The target is restriction endonuclease subunit S from Helicobacter pylori.

Target sequence: MDALTTPLNWQRVRLGDICEIVKGQQINKISLNNTDKYPVINGGIDFLGYTNKFNVSKNTIAISEGGTCGYVRFMTSNFWSGGHNYSLQKISNKVNNLCLYHILKSYEKDIMKLGVGSGLKNIQLKALKDFEIPLPPLNEQIAIANILSDLDHYLYTLDALILKKESVKKA

Starting nanobody, numbered sequentially: QVQLQESGGGLVQAGGSLRLSCAASGNIRSILHSGWYRQAPGKEREFVAGILSGLIAYADSVKGRFTISRDNAKNTVYLQMNSLKPEDTAVYYCAAVDKKPMREYWGQGTQVTVSS

A model of the two together, with the target as the first chain:
Amino acid sequence: MDALTTPLNWQRVRLGDICEIVKGQQINKISLNNTDKYPVINGGIDFLGYTNKFNVSKNTIAISEGGTCGYVRFMTSNFWSGGHNYSLQKISNKVNNLCLYHILKSYEKDIMKLGVGSGLKNIQLKALKDFEIPLPPLNEQIAIANILSDLDHYLYTLDALILKKESVKKA
Amino acid sequence: QVQLQESGGGLVQAGGSLRLSCAASGNIRSILHSGWYRQAPGKEREFVAGILSGLIAYADSVKGRFTISRDNAKNTVYLQMNSLKPEDTAVYYCAAVDKKPMREYWGQGTQVTVSS
Repeated sequence: MDALTTPLNWQRVRLGDICEIVKGQQINKISLNNTDKYPVINGGIDFLGYTNKFNVSKNTIAISEGGTCGYVRFMTSNFWSGGHNYSLQKISNKVNNLCLYHILKSYEKDIMKLGVGSGLKNIQLKALKDFEIPLPPLNEQIAIANILSDLDHYLYTLDALILKKESVKKA
Repeated sequence: QVQLQESGGGLVQAGGSLRLSCAASGNIRSILHSGWYRQAPGKEREFVAGILSGLIAYADSVKGRFTISRDNAKNTVYLQMNSLKPEDTAVYYCAAVDKKPMREYWGQGTQVTVSS
């Protein structure tokens, strides 16, 4: 009876069981520019460019499939997910998306180790689906989300942190 | 293996303060989550405060009065409890969630009693 009212333990979950992991679609690099609205994410840390169309909505976790494979980011704008990128869509209603991002970011080095291949590494979809994480009880996720949802400033700060990390790795 | 030991509990008058400590043996750098939970007699264990991957969250009942912090050099997590109320009377437990291997650890608890 009390299981519904007492979140007692963190649960081990497979990533593929709490969301749909969707590989992006290749886009012609020649069609990209610096003046259009939506960033294009592929396998690298840097945006490939900008375009006037998107295939993934804002507030979506993306994980690079190739390039800097396993790089975990949170996109605060609509974007084009390219052929070497995964996006985490249809997040379970028992999971807060921002909490999930921070858990996955803490596991980023382990996610990067999923990459296979000599030289150029790629993460297979099945490997990412089977990746296990500890998930807190929903009430703890909500406590985290309440802090985060109070602030447009958090989303702005997260964007600035992502840009700073991307420029540091570029150097 | 991570082992957790709470300390700093005791008897305090309402309005007073206590600082709880949770000393971890082992490598705290692998810890995803450190948290404080409490259980009053006849009640279910409830979340008090936690640090998850650097993010700090509090239960509504303690927000503004309690502060969680971590000293990595001492492998110790603290709960500073100010403006204590009789309703804060409980056994306080620290807990940790290890990233790899994925495991939960709990301390044995420390009693906090707030008298009016």

Nothing here is measured in a laboratory; every structure and every effect is a computed prediction.

The first mutant carries two edits in the binder's CDR2, S53D and I56P. S53 hydrogen-bonds to the backbone of target H102, and I56 only grazes target I147. The pair is predicted to stabilize the complex greatly, and this mutant becomes the parent sequence, on which further edits are made and judged. D53 rests against target S106 and hydrogen-bonds to it, while P56 remains peripheral. Elsewhere, binder Y37 and E104 gain hydrogen bonds to target N9. Aspartate may suit the serine hydroxyl, and proline may stiffen the loop, but their contributions cannot be separated.

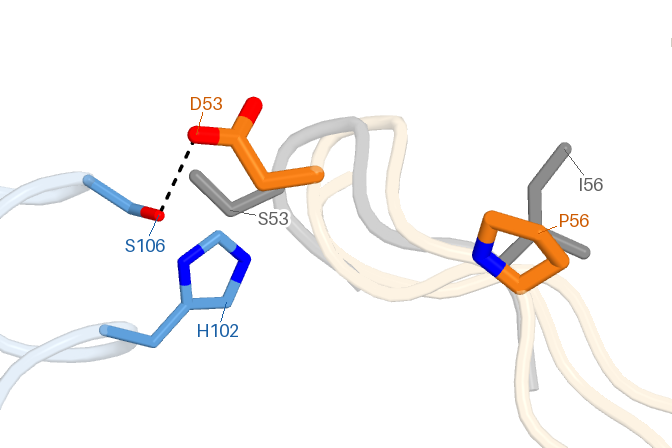
S53D and I56P near target H102 and S106, with old side chains in gray, new ones in orange and target residues in blue. The close-ups each come from a single predicted structure, whose polar contacts are dashed; only those that persist from model to model count as bonds in the text.

The second mutant combines the reversion D53S with M102P in CDR3. D53 bonds to target S106, and M102 lies across target R12, E132, I133 and P134. Predicted binding is essentially unchanged, so the parent sequence stays. S53 turns to target H102, P102 keeps only target R12 and P134, and new contacts form around target L8. These gains may offset the losses, and aspartate does not appear indispensable at position 53.

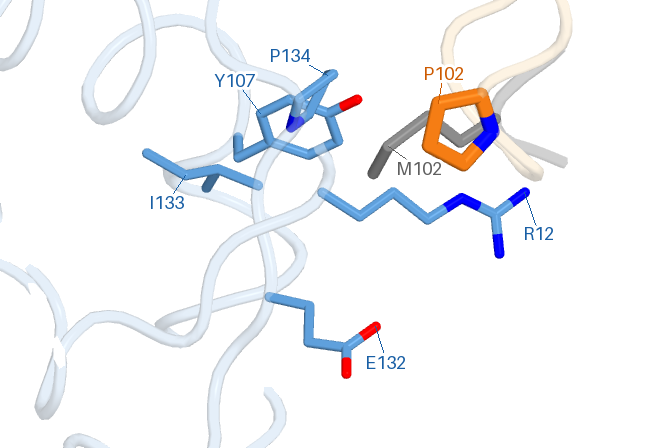
M102P beside target R12, Y107, E132, I133 and P134.

E104Q alters a CDR3 glutamate that lies against target N9 and W10 and hydrogen-bonds to their backbone. This mutant is expected to be a much weaker binder. The nanobody adopts a different pose, with Q104 against target I144 and I147. Glutamine is nearly the same size as glutamate, which suggests that the charged carboxylate, a better acceptor for backbone amides, helps hold the binder on this target loop.

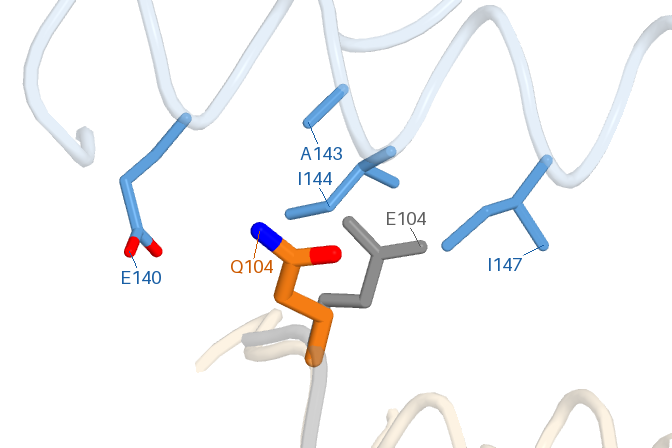
E104Q with target E140, A143, I144 and I147, the parent overlaid on the mutant's pose.

L52I and D53T change adjacent CDR2 residues. L52 nestles among target W10, H102, I103 and I144, while D53 bonds to target S106. Together the edits are predicted to destabilize the complex. I52 retains only target W10 and I144, and T53 makes just glancing contact. Both new side chains branch close to the backbone, which may fit poorly against the target helix bearing H102 and S106.

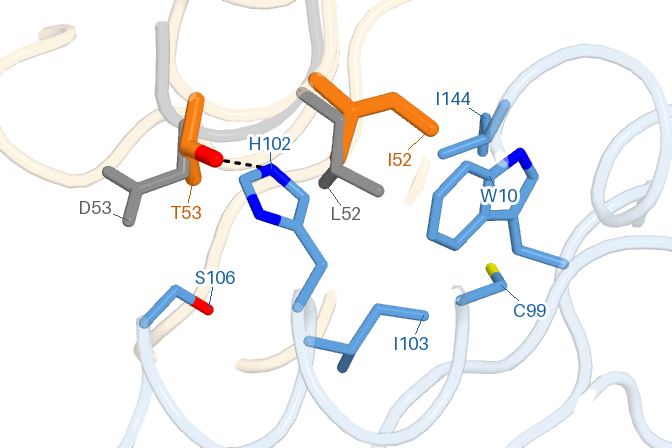
L52I and D53T among target W10, C99, H102, I103, S106 and I144.

A57F enlarges a CDR2 alanine that sits against target A143 and I144. The mutant is expected to bind about as well as the parent sequence, and it is not carried forward. F57 touches the same two residues, while binder L52 loses target I103 and binder L55 loses target H102. The ring seems to be accommodated without adding anything overall.

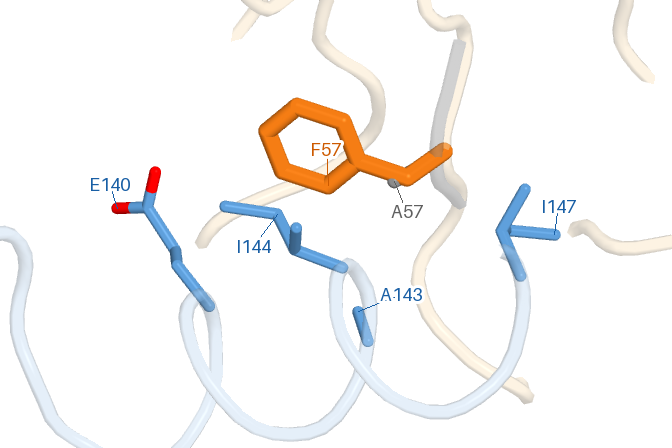
A57F beside target E140, A143, I144 and I147.

The next mutant pairs L32I in CDR1 with L55T in CDR2. L32 touches target P134, and L55 spans target H102, I147 and L148. A far weaker binder is expected. In a different pose, I32 merely brushes target L148 and T55 meets target L155. A short, polar threonine probably covers the largely hydrophobic patch less well than leucine, although L32I may share responsibility.

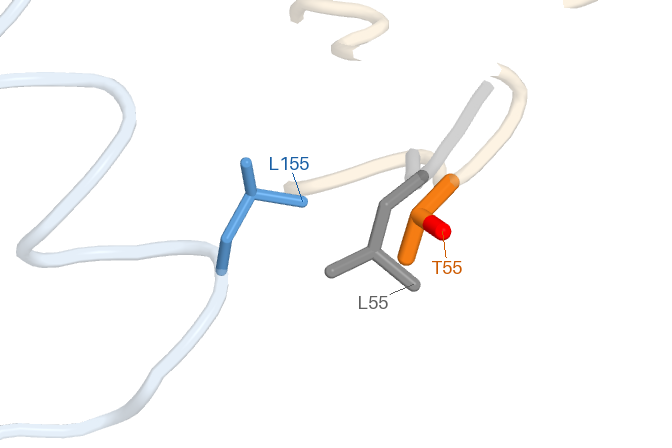
L55T with target L155, the parent overlaid on the mutant's pose.

K99W replaces a CDR3 lysine that lies along target S106 and Y107 and forms hydrogen bonds with both. The edit is predicted to destabilize the complex severely. The mutant cannot be placed reliably on the target, so its contacts are unknown. A rigid indole plausibly cannot follow the path by which the slender lysine reaches the target backbone.

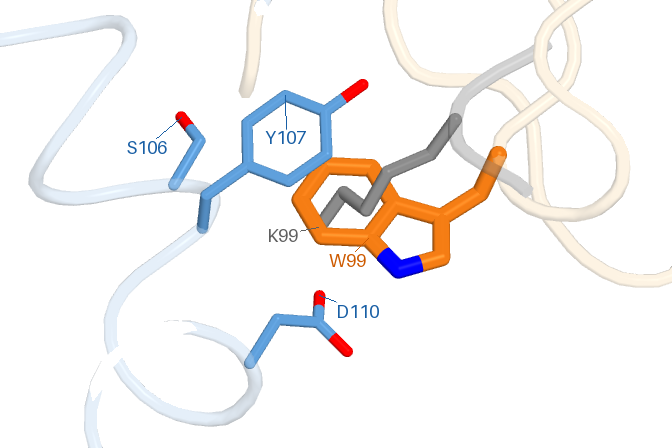
K99W with target S106, Y107 and D110, the mutant overlaid on the parent's pose.

L32V and D98L change the CDR1 leucine on target P134 and a CDR3 aspartate that scarcely reaches target Y107. The result is expected to be a weaker binder. V32 contacts target Y107 in place of P134, and L98 stays marginal. Binder K99 gains a salt bridge to target D110, but binder L52, D53 and K100 lose packing against target W10, S106 and D110, respectively. These scattered losses may outweigh the new charge pair.

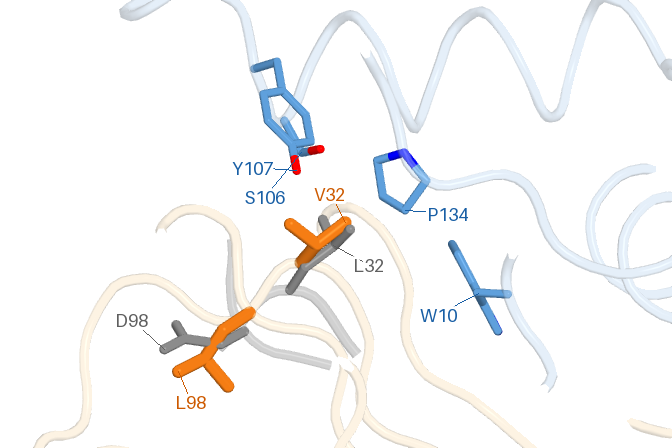
L32V and D98L near target W10, S106, Y107 and P134.

D53L and E104G replace two acidic residues, the first bonded to target S106 and the second to the backbone of target N9 and W10. The combination is predicted to destabilize the complex greatly. The binder shifts, leaving L53 without a lasting partner and G104 only just in reach of target L8. Neither side chain can form hydrogen bonds. Given the effect of E104Q, losing the glutamate could account for much of this result.

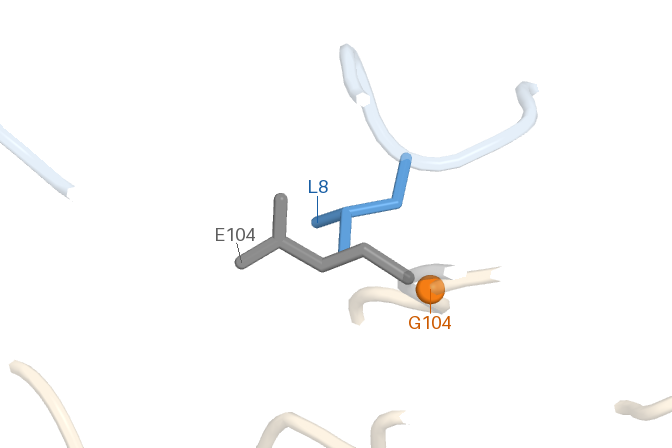
E104G with target L8, the parent overlaid on the mutant's pose.

In CDR2, L52G is combined with Y58M. L52 contacts target W10, H102, I103 and I144, whereas Y58 only skims target A143. This mutant is expected to bind more weakly. It docks differently, and neither new residue keeps a steady contact. The missing leucine is the likelier cause, since glycine leaves a hydrophobic surface uncovered and loosens the backbone, but neither edit is tested alone.

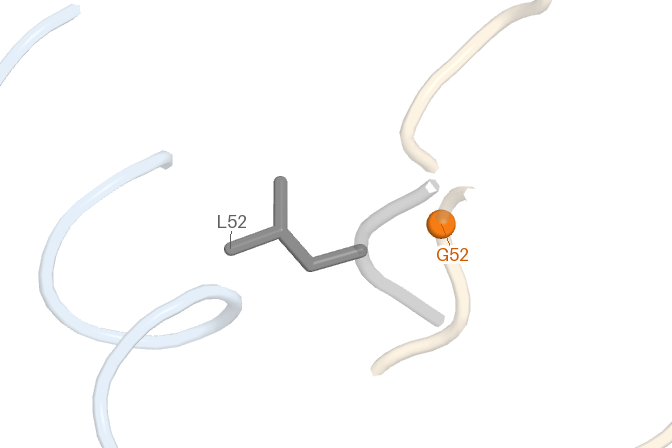
L52G, the parent overlaid on the mutant's pose, with no target residue near enough to draw.

E104D shortens the side chain that bonds to the backbone of target N9 and W10 while keeping its charge. The edit is predicted to destabilize the complex, though less than E104Q. D104 rests on target L8 without those hydrogen bonds, and binder Y37 loses its bond to target N9. In this parent sequence, reach appears to matter as well as charge.

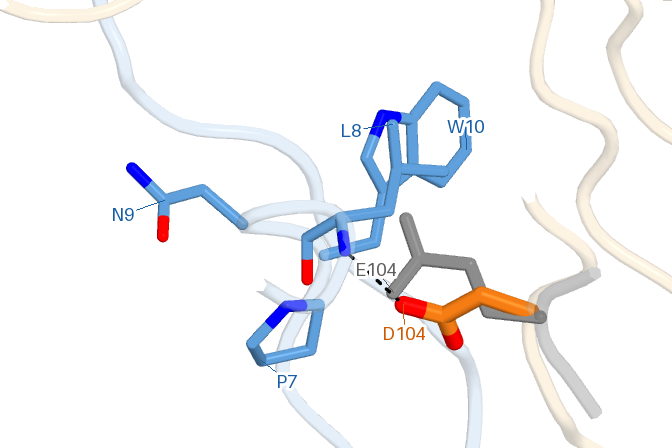
E104D beside target P7, L8, N9 and W10.

A57M revisits the alanine that faces target A143 and I144. Here a much weaker binder is expected. The pose shifts, M57 lies on target L151 and L155, and binder L32, Y37 and L52 lose contacts with target P134, N9 and I103, respectively. Size alone cannot be the reason, because phenylalanine is tolerated, and the contacts do not explain why the two differ.

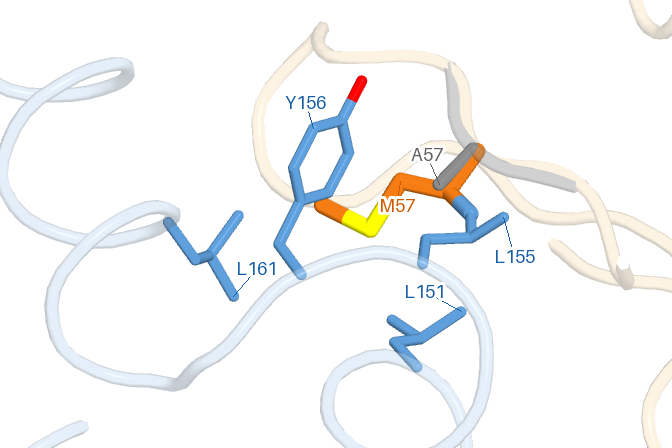
A57M with target L151, L155, Y156 and L161, the parent overlaid on the mutant's pose.

M102I changes the CDR3 methionine that covers target R12, E132, I133 and P134 and bonds to R12 through its backbone. The edit is predicted to stabilize the complex and enters the parent sequence. I102 covers the same residues without that hydrogen bond, and framework R45 gains contact with target T6. Being less flexible, isoleucine may fill this surface on the target's strands at a lower entropic cost.

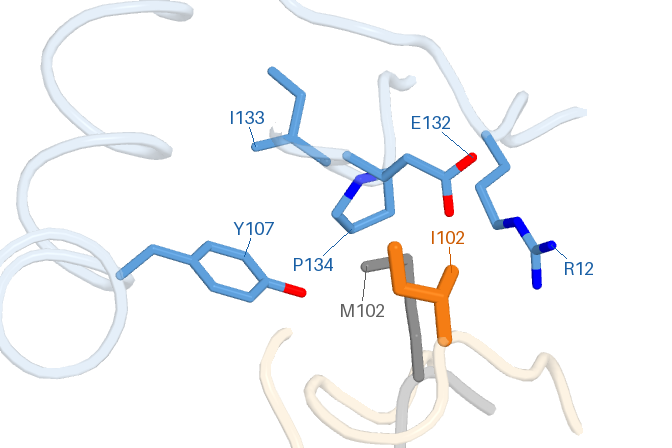
M102I beside target R12, Y107, E132, I133 and P134.

H33F and E104K are then made together. In the new parent sequence, H33 of CDR1 touches target W10, and E104 rests on target L8. The mutant is expected to be a weaker binder. F33 stays on target W10, K104 bonds to the backbone of target L8 and W10, and binder A95 and W106 gain contacts, while binder L55 loses target I147. With so much gained, the contacts do not readily explain the result; the charge reversal may contribute, but it is not isolated.

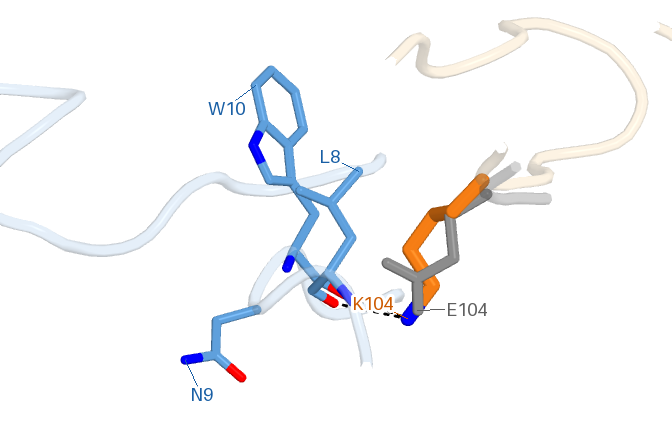
E104K beside target L8, N9 and W10.

L32E and K99M alter the leucine on target P134 and the lysine bonded to target S106 and Y107. They are predicted to destabilize the complex strongly. The nanobody sits differently, with E32 lacking any consistent contact and M99 hardly reaching target S106. A carboxylate is probably a poor partner for the nonpolar proline ring, and methionine lacks lysine's hydrogen-bonding amine, so either edit could be responsible.

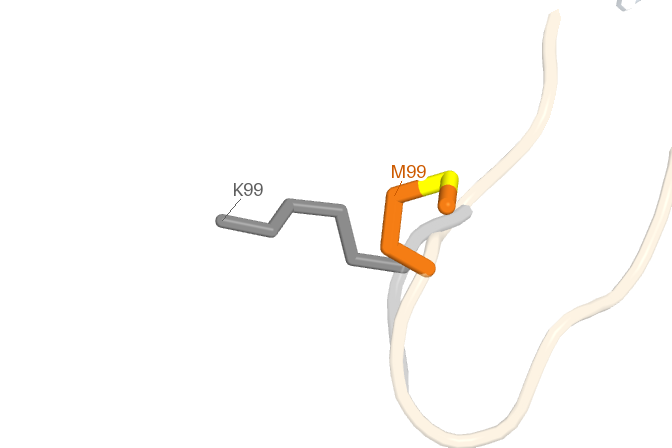
K99M, the parent overlaid on the mutant's pose, with no target residue near enough to draw.

The best design carries S53D, I56P and M102I. Its interface is modelled with confidence, and it is expected to be a much stronger binder than the starting nanobody.

Final sequence: QVQLQESGGGLVQAGGSLRLSCAASGNIRSILHSGWYRQAPGKEREFVAGILDGLPAYADSVKGRFTISRDNAKNTVYLQMNSLKPEDTAVYYCAAVDKKPIREYWGQGTQVTVSS

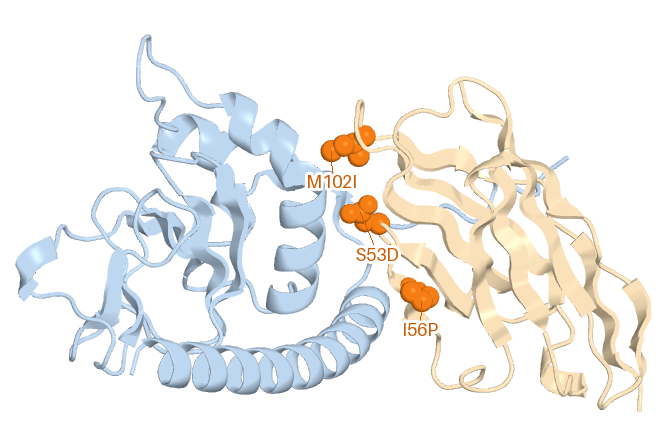
The final complex, with the target in pale blue, the binder in pale orange and the side chains from S53D, I56P and M102I as orange spheres.

Against this target, the predictions favor a hydrophobic center bordered by polar contacts. Binder L52 and L55 cover the target helices around H102, I144 and I147, with L52 also reaching target W10. Binder L32, H33 and V97 gather around target W10 and P134, and isoleucine is preferred to methionine at binder position 102. At the edges, the favored design has K99 against target S106 and Y107 and a full-length glutamate at position 104 beside the target loop from L8 to W10. It also pairs binder Y37 with target E140 and binder K100 with target D110, although neither is tested by an edit. D53 and P56 are favored as a pair, and position 57 accepts alanine or phenylalanine.

The predictions argue against tryptophan at binder position 99, methionine at 57, and neutralizing or shortening E104. They also discourage replacing L32, L52 or L55, even with similar residues, although that evidence comes entirely from paired edits.